User: Which surface does this nanobody cover on its target, a transcription factor zinc-finger domain-containing protein from Spirochaetia?

Target sequence: MAKQLNCVDCALHYEVPMMKTTCGPDLVVDRCARCGGIWLDSGEFETLVKLGAFYITHLDKPAETEAERNPERKCPKCKVPLSIMKYEKMPDVELDVCPKCGGLWCDAGELKTIGEAYSD

Starting nanobody: DVQLVESGGGLVQPGGSLRLSCAASGRTVSTYNMGWFRQAPGKAREFVVAIFWFGLIKDAVSLEGRFTISRDNAKNTVYLQINSLRPEDTAVYYCASWGSTHPSLYNLRERAEYWGQGTLVTVSS

Here is the predicted structure of the unmutated complex.
């Protein structure tokens, strides 16, 4: 059963639903307009990397407010705590990954940073 | 037929560094998940670090970042850089591989599809 996904960070205070956002051919992700964070289901990060920087820039739009980092980030689908993983090509980039389903949370700006590593 | 061959183990002094290699055949290290485990005498094989095919890295928090994984796609080889070696790092180190469709991070040891034969690292004193 498909459910509306709430923002991983903004959920600290109250439920903030994310918006389904199309980026490229047949790829739909969940974006929080309030903080600019992005949720990617399993496989969608890999797809974005293959599609390249152009499609990534459609996701890094200005947020309405600065995110208040939620220290207890949980997967919006599985409700388990997220695990921090590093990115090989940009070790200073840390992504939050659901250990159960493999979905990814990206803070505002992180996808742009990753996309710049691929634009060369 | 998948084969993983570790090398680079040996006797080292505390505080030293060592780089282990895992040469893979039958799988491309850039399109499969690869990782390292270790097994001290009398203990269970424990997770050290993994690199997923799309470039994300998970390490064991208890190892305090002293263990760094990397890969060389041209040589189809994965490396483990071990820094600030301590006597408790003495173990047989094993390379492992998982299929690229494993989304879960739970039970990585039990879900490994292929293992190398291991390479022994001994830290003196």
């Amino acid at each position: 059963m498909a459910k509306q996904l709430n923002c991983v960070d903004c959920a600290l205070h109250y439920e903030v639903p994310m918006m389904k956002t199309t980026c490229g051919p047949d790829l739909v992700v969940d974006r929080c307009a309030r903080c600019g964070g992005i949720w990617l289901d399993s496989g969608e990060f890999e797809t974005l990397v293959k599609l390249g920087a152009f499609y990534i820039t459609h996701l890094d739009k200005p947020a309405e407010t600065e995110a208040e980092r939620n220290p207890e980030r949980k997967c919006p689908k599985c409700k388990v705590p997220l695990s921090i993983m590093k990115y090989e090509k940009m070790p200073d980039v840390e992504l939050d990954v659901c250990p159960k389903c493999g979905g990814l949370w990206c803070d505002a700006g992180e996808l742009k940073t990753i996309g710049e590593a691929y634009s060369d | 037929d998948v084969q993983l061959v570790e090398s680079g183990g040996g006797l080292v002094q505390p505080g030293g560094s060592l780089r282990l290699s895992c040469a893979a055949s039958g799988r491309t290290v850039s399109t499969y998940n690869m990782g390292w485990f270790r097994q001290a005498p009398g203990k269970a094989r424990e997770f050290v670090v993994a690199i997923f095919w799309f470039g994300l890295i998970k390490d064991a928090v208890s190892l305090e970042g002293r263990f760094t994984i990397s890969r060389d796609n041209a040589k189809n080889t994965v490396y483990l850089q071990i820094n600030s070696l301590r006597p408790e790092d003495t173990a047989v180190y094993y390379c492992a591989s998982w299929g690229s469709t494993h989304p879960s991070l739970y039970n990585l040891r039990e879900r490994a599809e292929y293992w190398g034969q291991g390479t022994l690292v001994t830290v003196s004193s």

Advisor: It covers three patches. CDR2 meets the target's helical F45 and E46 and runs along its M85 to E88 stretch, while CDR3 rests on the target's loop at P99 and K100. Numbering is sequential along each chain, with no antibody scheme. Every structure and effect on binding here is computed, not measured.

User: Each round is compared with the parent sequence, the best design so far. Does the nanobody mutation Y106->Q send binding up, down or leave it flat?

Advisor: Down, by prediction. In CDR3, Y106 lies against the target's P99 and K100, whereas glutamine only grazes them, and neighbouring L105 loses its backbone hydrogen bond to P99. The broad ring probably steadies this loop on the target.

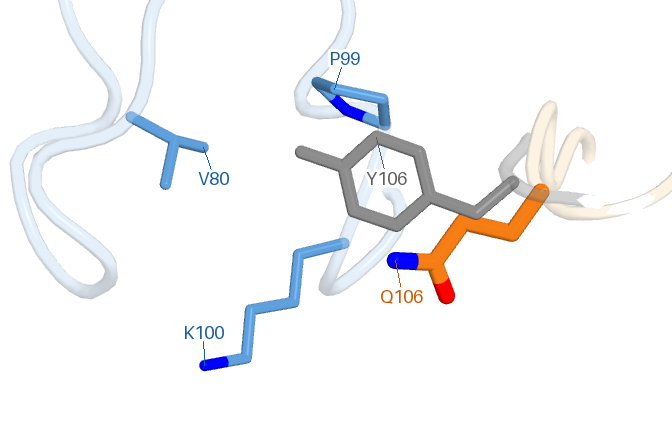
Y106->Q near target V80, P99 and K100, with the old side chain gray, the new one orange and target residues blue. The close-ups each come from a single predicted structure, whose polar contacts are dashed; the text counts only contacts that most of the models share.

User: Does L56->V with Y106->I favour or disfavour binding?

Advisor: It strongly disfavours predicted binding. CDR2's L56 nestles against the target's M85, Y87 and L95, and the variant has no reliable placement. Valine's shorter reach and the loss of the Y106 ring could both contribute.

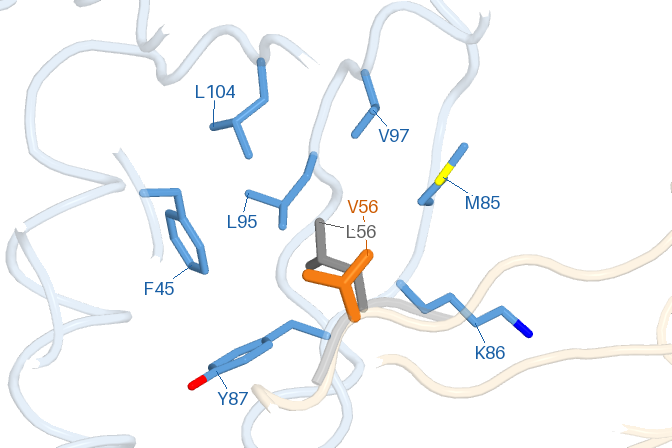
L56->V with target residues including M85, Y87 and L95.

User: Should W53->Y with F54->V increase affinity?

Advisor: No, little change is expected, so the parent sequence stays. In CDR2, tyrosine only brushes the target's E46, which W53 leans on, while valine keeps F54's contacts with F45 and E46. The binder's L56 loses contact with target Y87. A level result could hide opposing effects.

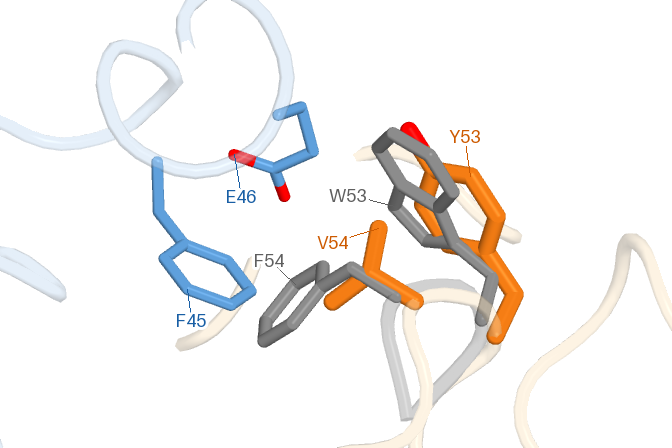
W53->Y and F54->V beside target F45 and E46.

User: Does F54->R with L56->Y raise, lower or preserve binding?

Advisor: It lowers predicted binding sharply, leaving no trustworthy pose. Arginine brings charge beside the target's F45, and tyrosine may crowd the M85 and L95 patch that leucine occupies. Their effects cannot be separated.

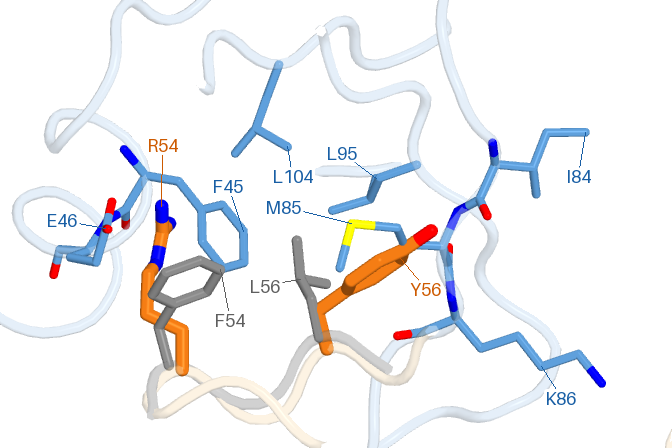
F54->R and L56->Y laid onto the earlier pose, near target F45, E46, M85 and L95.

User: Is F54->W with Y106->K affinity-enhancing, reducing or neutral?

Advisor: Heavily affinity-reducing in the model, with no settled pose. Tryptophan may be too bulky at the target's helix, and lysine replaces a packing ring with a positive charge near target K100. Either could be responsible.

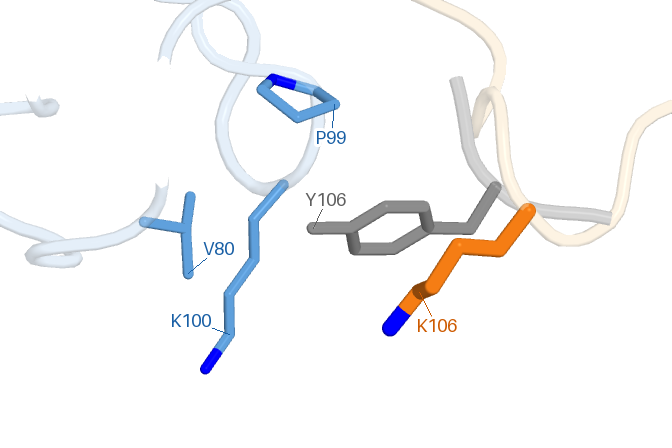
Y106->K laid onto the earlier pose, near target V80, P99 and K100.

User: Which binds more strongly, the parent sequence or I57->D with P103->N?

Advisor: The parent sequence, by a wide predicted margin. CDR2's I57 forms a backbone hydrogen bond with the target's K86 and packs against K86 and E88, while CDR3's P103 skims target S42, C101 and G102. The variant cannot be placed reliably. Aspartate might repel E88, and losing proline might loosen CDR3.

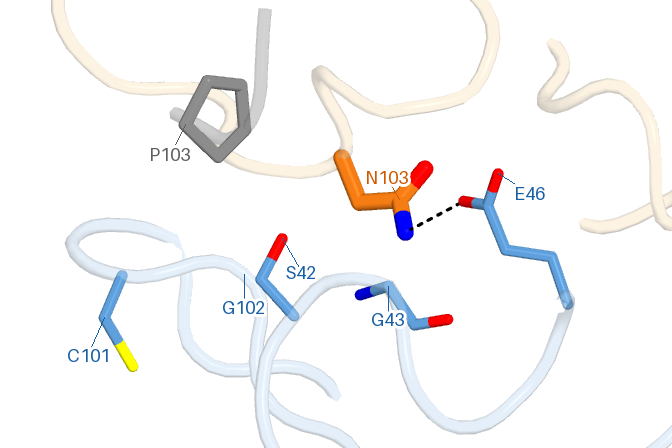
P103->N near target S42, C101 and G102.

User: Up, down or flat for L56->D with L105->I?

Advisor: Far down in the prediction, without a dependable pose. Aspartate puts a charge against the target's greasy M85, Y87 and L95, which is probably costly. Isoleucine's branching could also disturb the packing and backbone hydrogen bond that L105 makes with target P99.

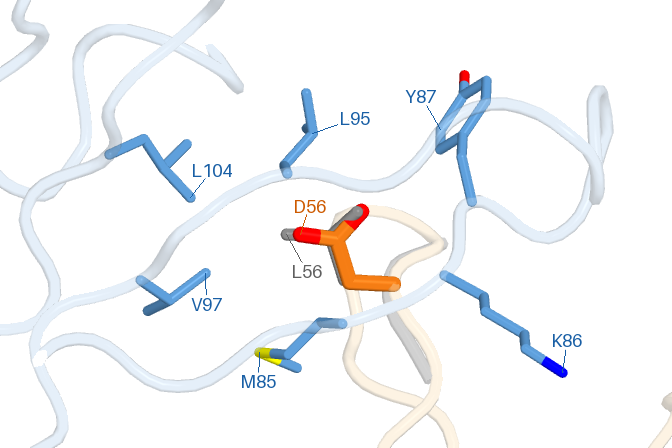
L56->D laid onto the earlier pose, near target M85, Y87 and L95.

User: Does W53->Y alone favour binding?

Advisor: It favours predicted binding, and this variant becomes the parent sequence. Tyrosine only grazes the target's G43 and E46, where tryptophan packs against E46, and the binder's L56 loses contact with target Y87. These contacts don't explain the gain, though a smaller ring may fit more easily. The comparison suggests that F54->V cancels this benefit in the earlier pair.

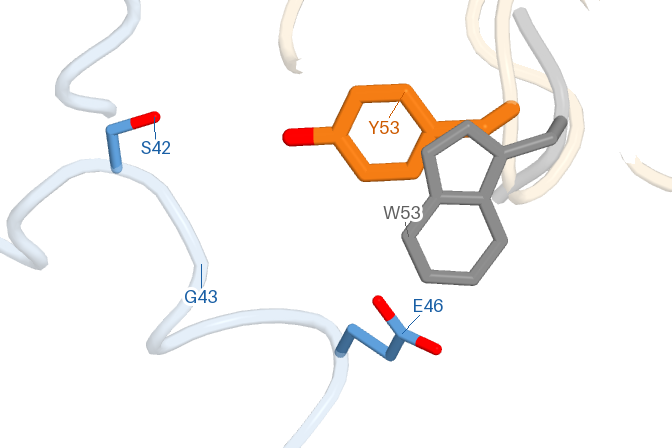
W53->Y near target S42, G43 and E46.

User: Is I51->A with I57->Y expected to increase affinity?

Advisor: No, a large decrease is expected. In CDR2, alanine gives up I51's contact with the target's E88, while tyrosine keeps I57's backbone bond and packing. The binder's K58 trades contact with target M85 for a hydrogen bond to the I84 backbone, and P103 gains contact with target G102. Framework R71 stops packing against E88. Weaker support around E88 is a plausible cause, though neither mutation is isolated.

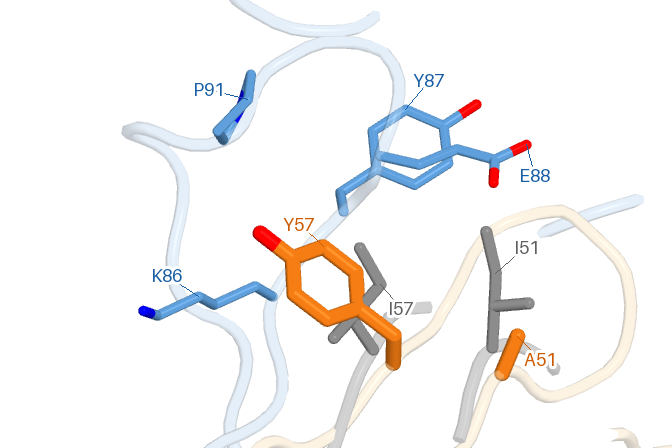
I51->A and I57->Y near target K86, Y87 and E88.

User: Does F54->N raise, lower or preserve binding?

Advisor: It lowers modelled binding greatly. The parent sequence's F54 rests against the target's E46, and with asparagine no credible pose emerges. In this sequence, a small polar group apparently cannot make up for the ring's packing.

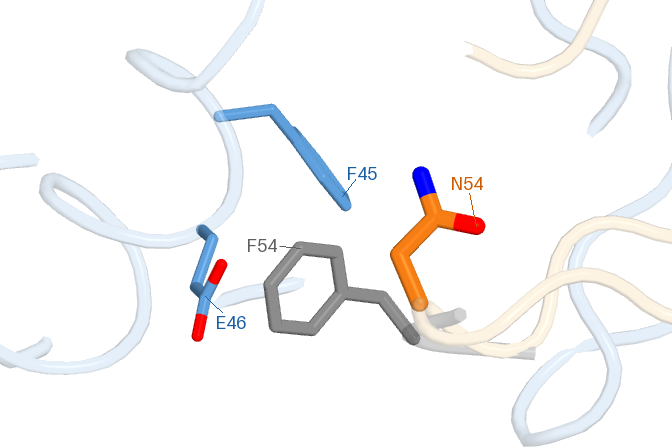
F54->N laid onto the earlier pose, beside target F45 and E46.

User: How would you categorise I51->K with G55->W?

Advisor: As strongly affinity-reducing, by prediction, with no reliable pose. Both positions meet the target's E88, I51 by packing and G55 through a backbone hydrogen bond. Tryptophan may obstruct the close approach glycine allows, and any attraction between lysine and E88 does not rescue the pair.

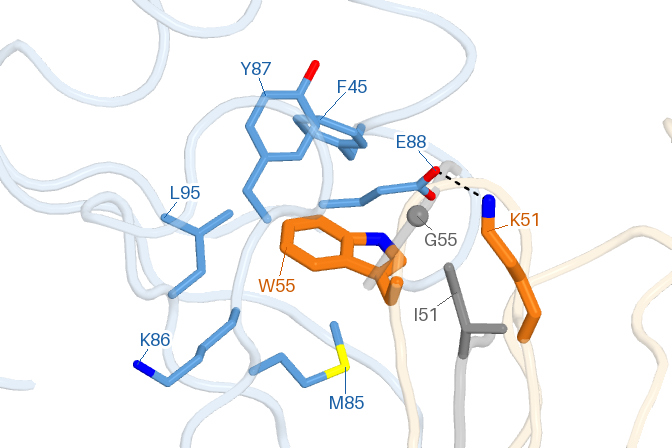
I51->K and G55->W near target residues including Y87 and E88.

User: How does I57->R rank against the parent sequence?

Advisor: The parent sequence is predicted to bind much more strongly. Arginine keeps the backbone bond and packing with the target's K86, but sets two positive charges close together. Both position 57 and the binder's R71 stop packing against target E88. Repulsion and lost packing probably outweigh L56's renewed contacts with target Y87 and L95.

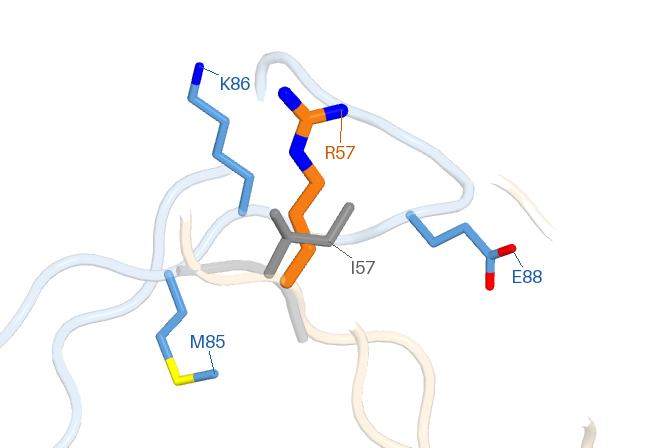
I57->R near target M85, K86 and E88.

User: Does F54->N with S100->N move binding up, down or neither?

Advisor: Up, in the prediction, and both mutations enter the parent sequence. N54 keeps the packing against the target's E46 and adds a hydrogen bond, as suits an amide facing a carboxylate. The binder's position 100, in CDR3, has no steady target contact before or after. Yet F54->N alone fares far worse, so S100->N makes the difference in this background. Contacts don't show how, but it might influence loop shape.

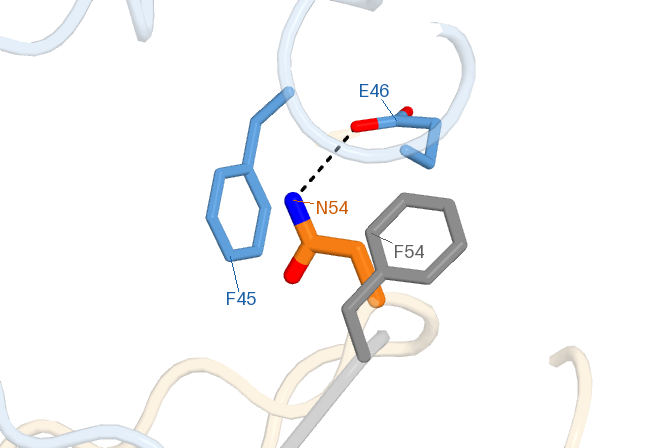
F54->N beside target F45 and E46.

User: Does N54->K favour or disfavour binding?

Advisor: It greatly disfavours predicted binding. The hydrogen bond and packing with the target's E46 give way to an uncertain pose. Lysine could in principle pair with glutamate, but may be too long here, so opposite charge alone seems insufficient.

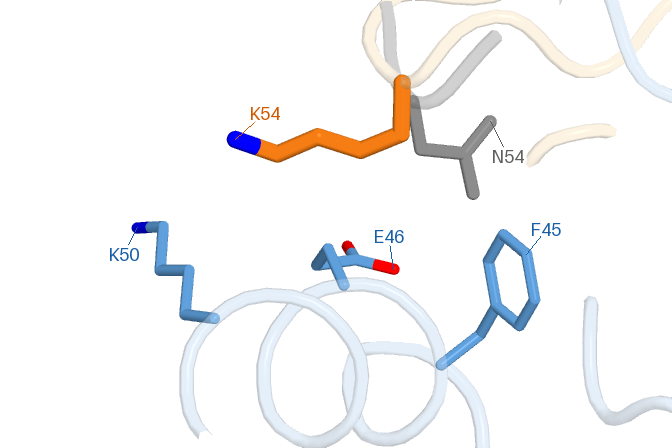
N54->K laid onto the earlier pose, near target F45, E46 and K50.

User: Would T31->D increase affinity?

Advisor: No real change is expected, and the mutation is not kept. Neither threonine nor aspartate at this CDR1 position holds a contact with the target, so the charge probably has little to act on.

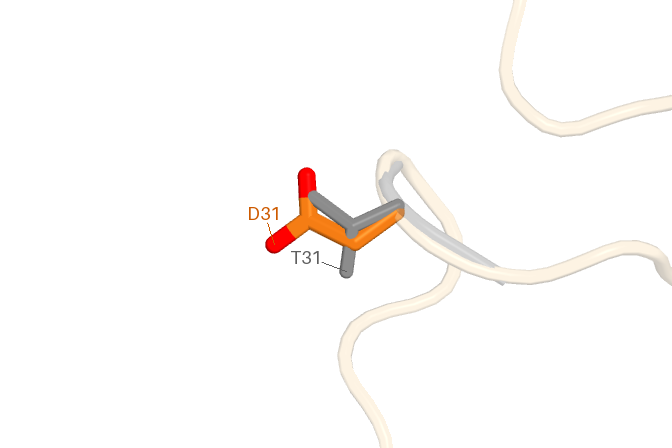
T31->D, with no target residue close enough to be drawn.

User: Does T31->D with G99->D raise, lower or preserve binding?

Advisor: It roughly preserves predicted binding, and the parent sequence stays. Neither position 31 nor CDR3's position 99 engages the target steadily, before or after. The binder's K58 loses a hydrogen bond to target S83, apparently at little cost.

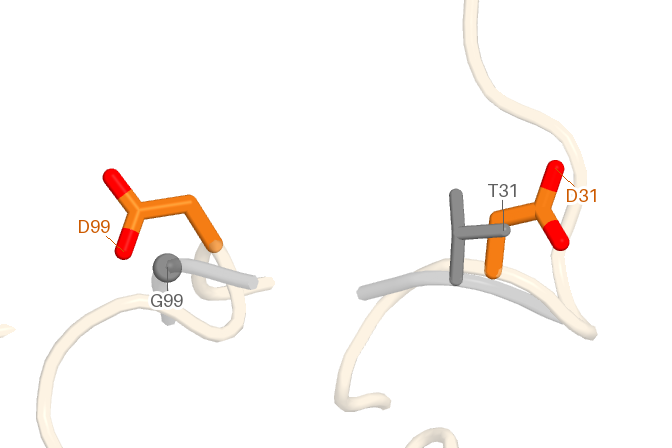
T31->D and G99->D, with no target residue close enough to be drawn.

User: Is Y53->W affinity-enhancing, reducing or neutral?

Advisor: Strongly affinity-reducing in the model. In the current parent sequence, Y53 both packs against the target's E46 and hydrogen bonds to it, whereas tryptophan hardly reaches it. The pose shifts, and the binder's D59 loses its salt bridge with target K86. Tyrosine's size and hydroxyl seem better suited to this spot.

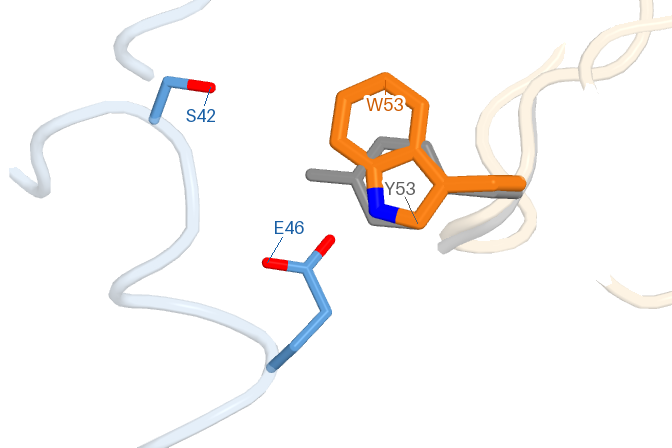
Y53->W near target S42 and E46.

User: Which design is best overall?

Advisor: The one carrying W53->Y, F54->N and S100->N. It is predicted to bind better than the start, with moderate confidence in the modelled interface.

Final nanobody: DVQLVESGGGLVQPGGSLRLSCAASGRTVSTYNMGWFRQAPGKAREFVVAIFYNGLIKDAVSLEGRFTISRDNAKNTVYLQINSLRPEDTAVYYCASWGNTHPSLYNLRERAEYWGQGTLVTVSS

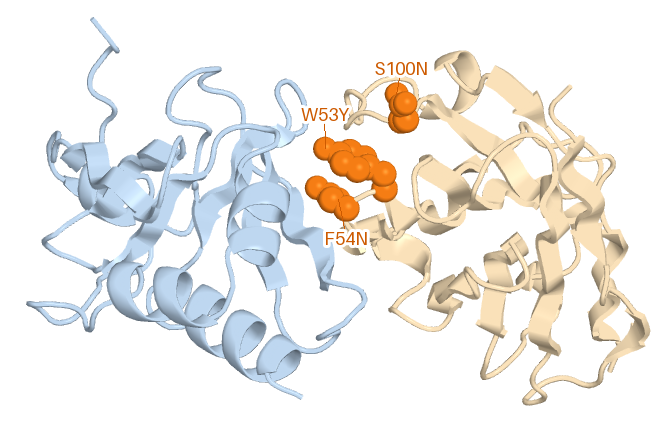
The whole final complex, with the target pale blue, the binder pale orange and side chains that differ from the start as orange spheres.

User: What does this target want from a binder?

Advisor: At the target's E46, the predictions favor neutral hydrogen-bond donors: Y53 and N54, the latter only alongside the binder's N100.

Along the target's strand, they favor keeping the backbone bonds from G55 to E88 and from I57 to K86, with nonpolar I51, F52 and I57 supplying packing. The binder's D59 and R71 form salt bridges with target K86 and E88. L56 is worth keeping, although its replacements all come in pairs and it has no steady contact in the final model.

At the target's P99 and K100, they favor the Y106 ring, with S104 and L105 hydrogen bonding to the P99 backbone.

They argue against tryptophan at binder position 53, lysine at 54, arginine at 57 and glutamine at 106. Evidence against bulk at 55 or charge at 56 is less direct, coming from paired mutations, and acidic side chains at 31 and 99 bring no predicted gain.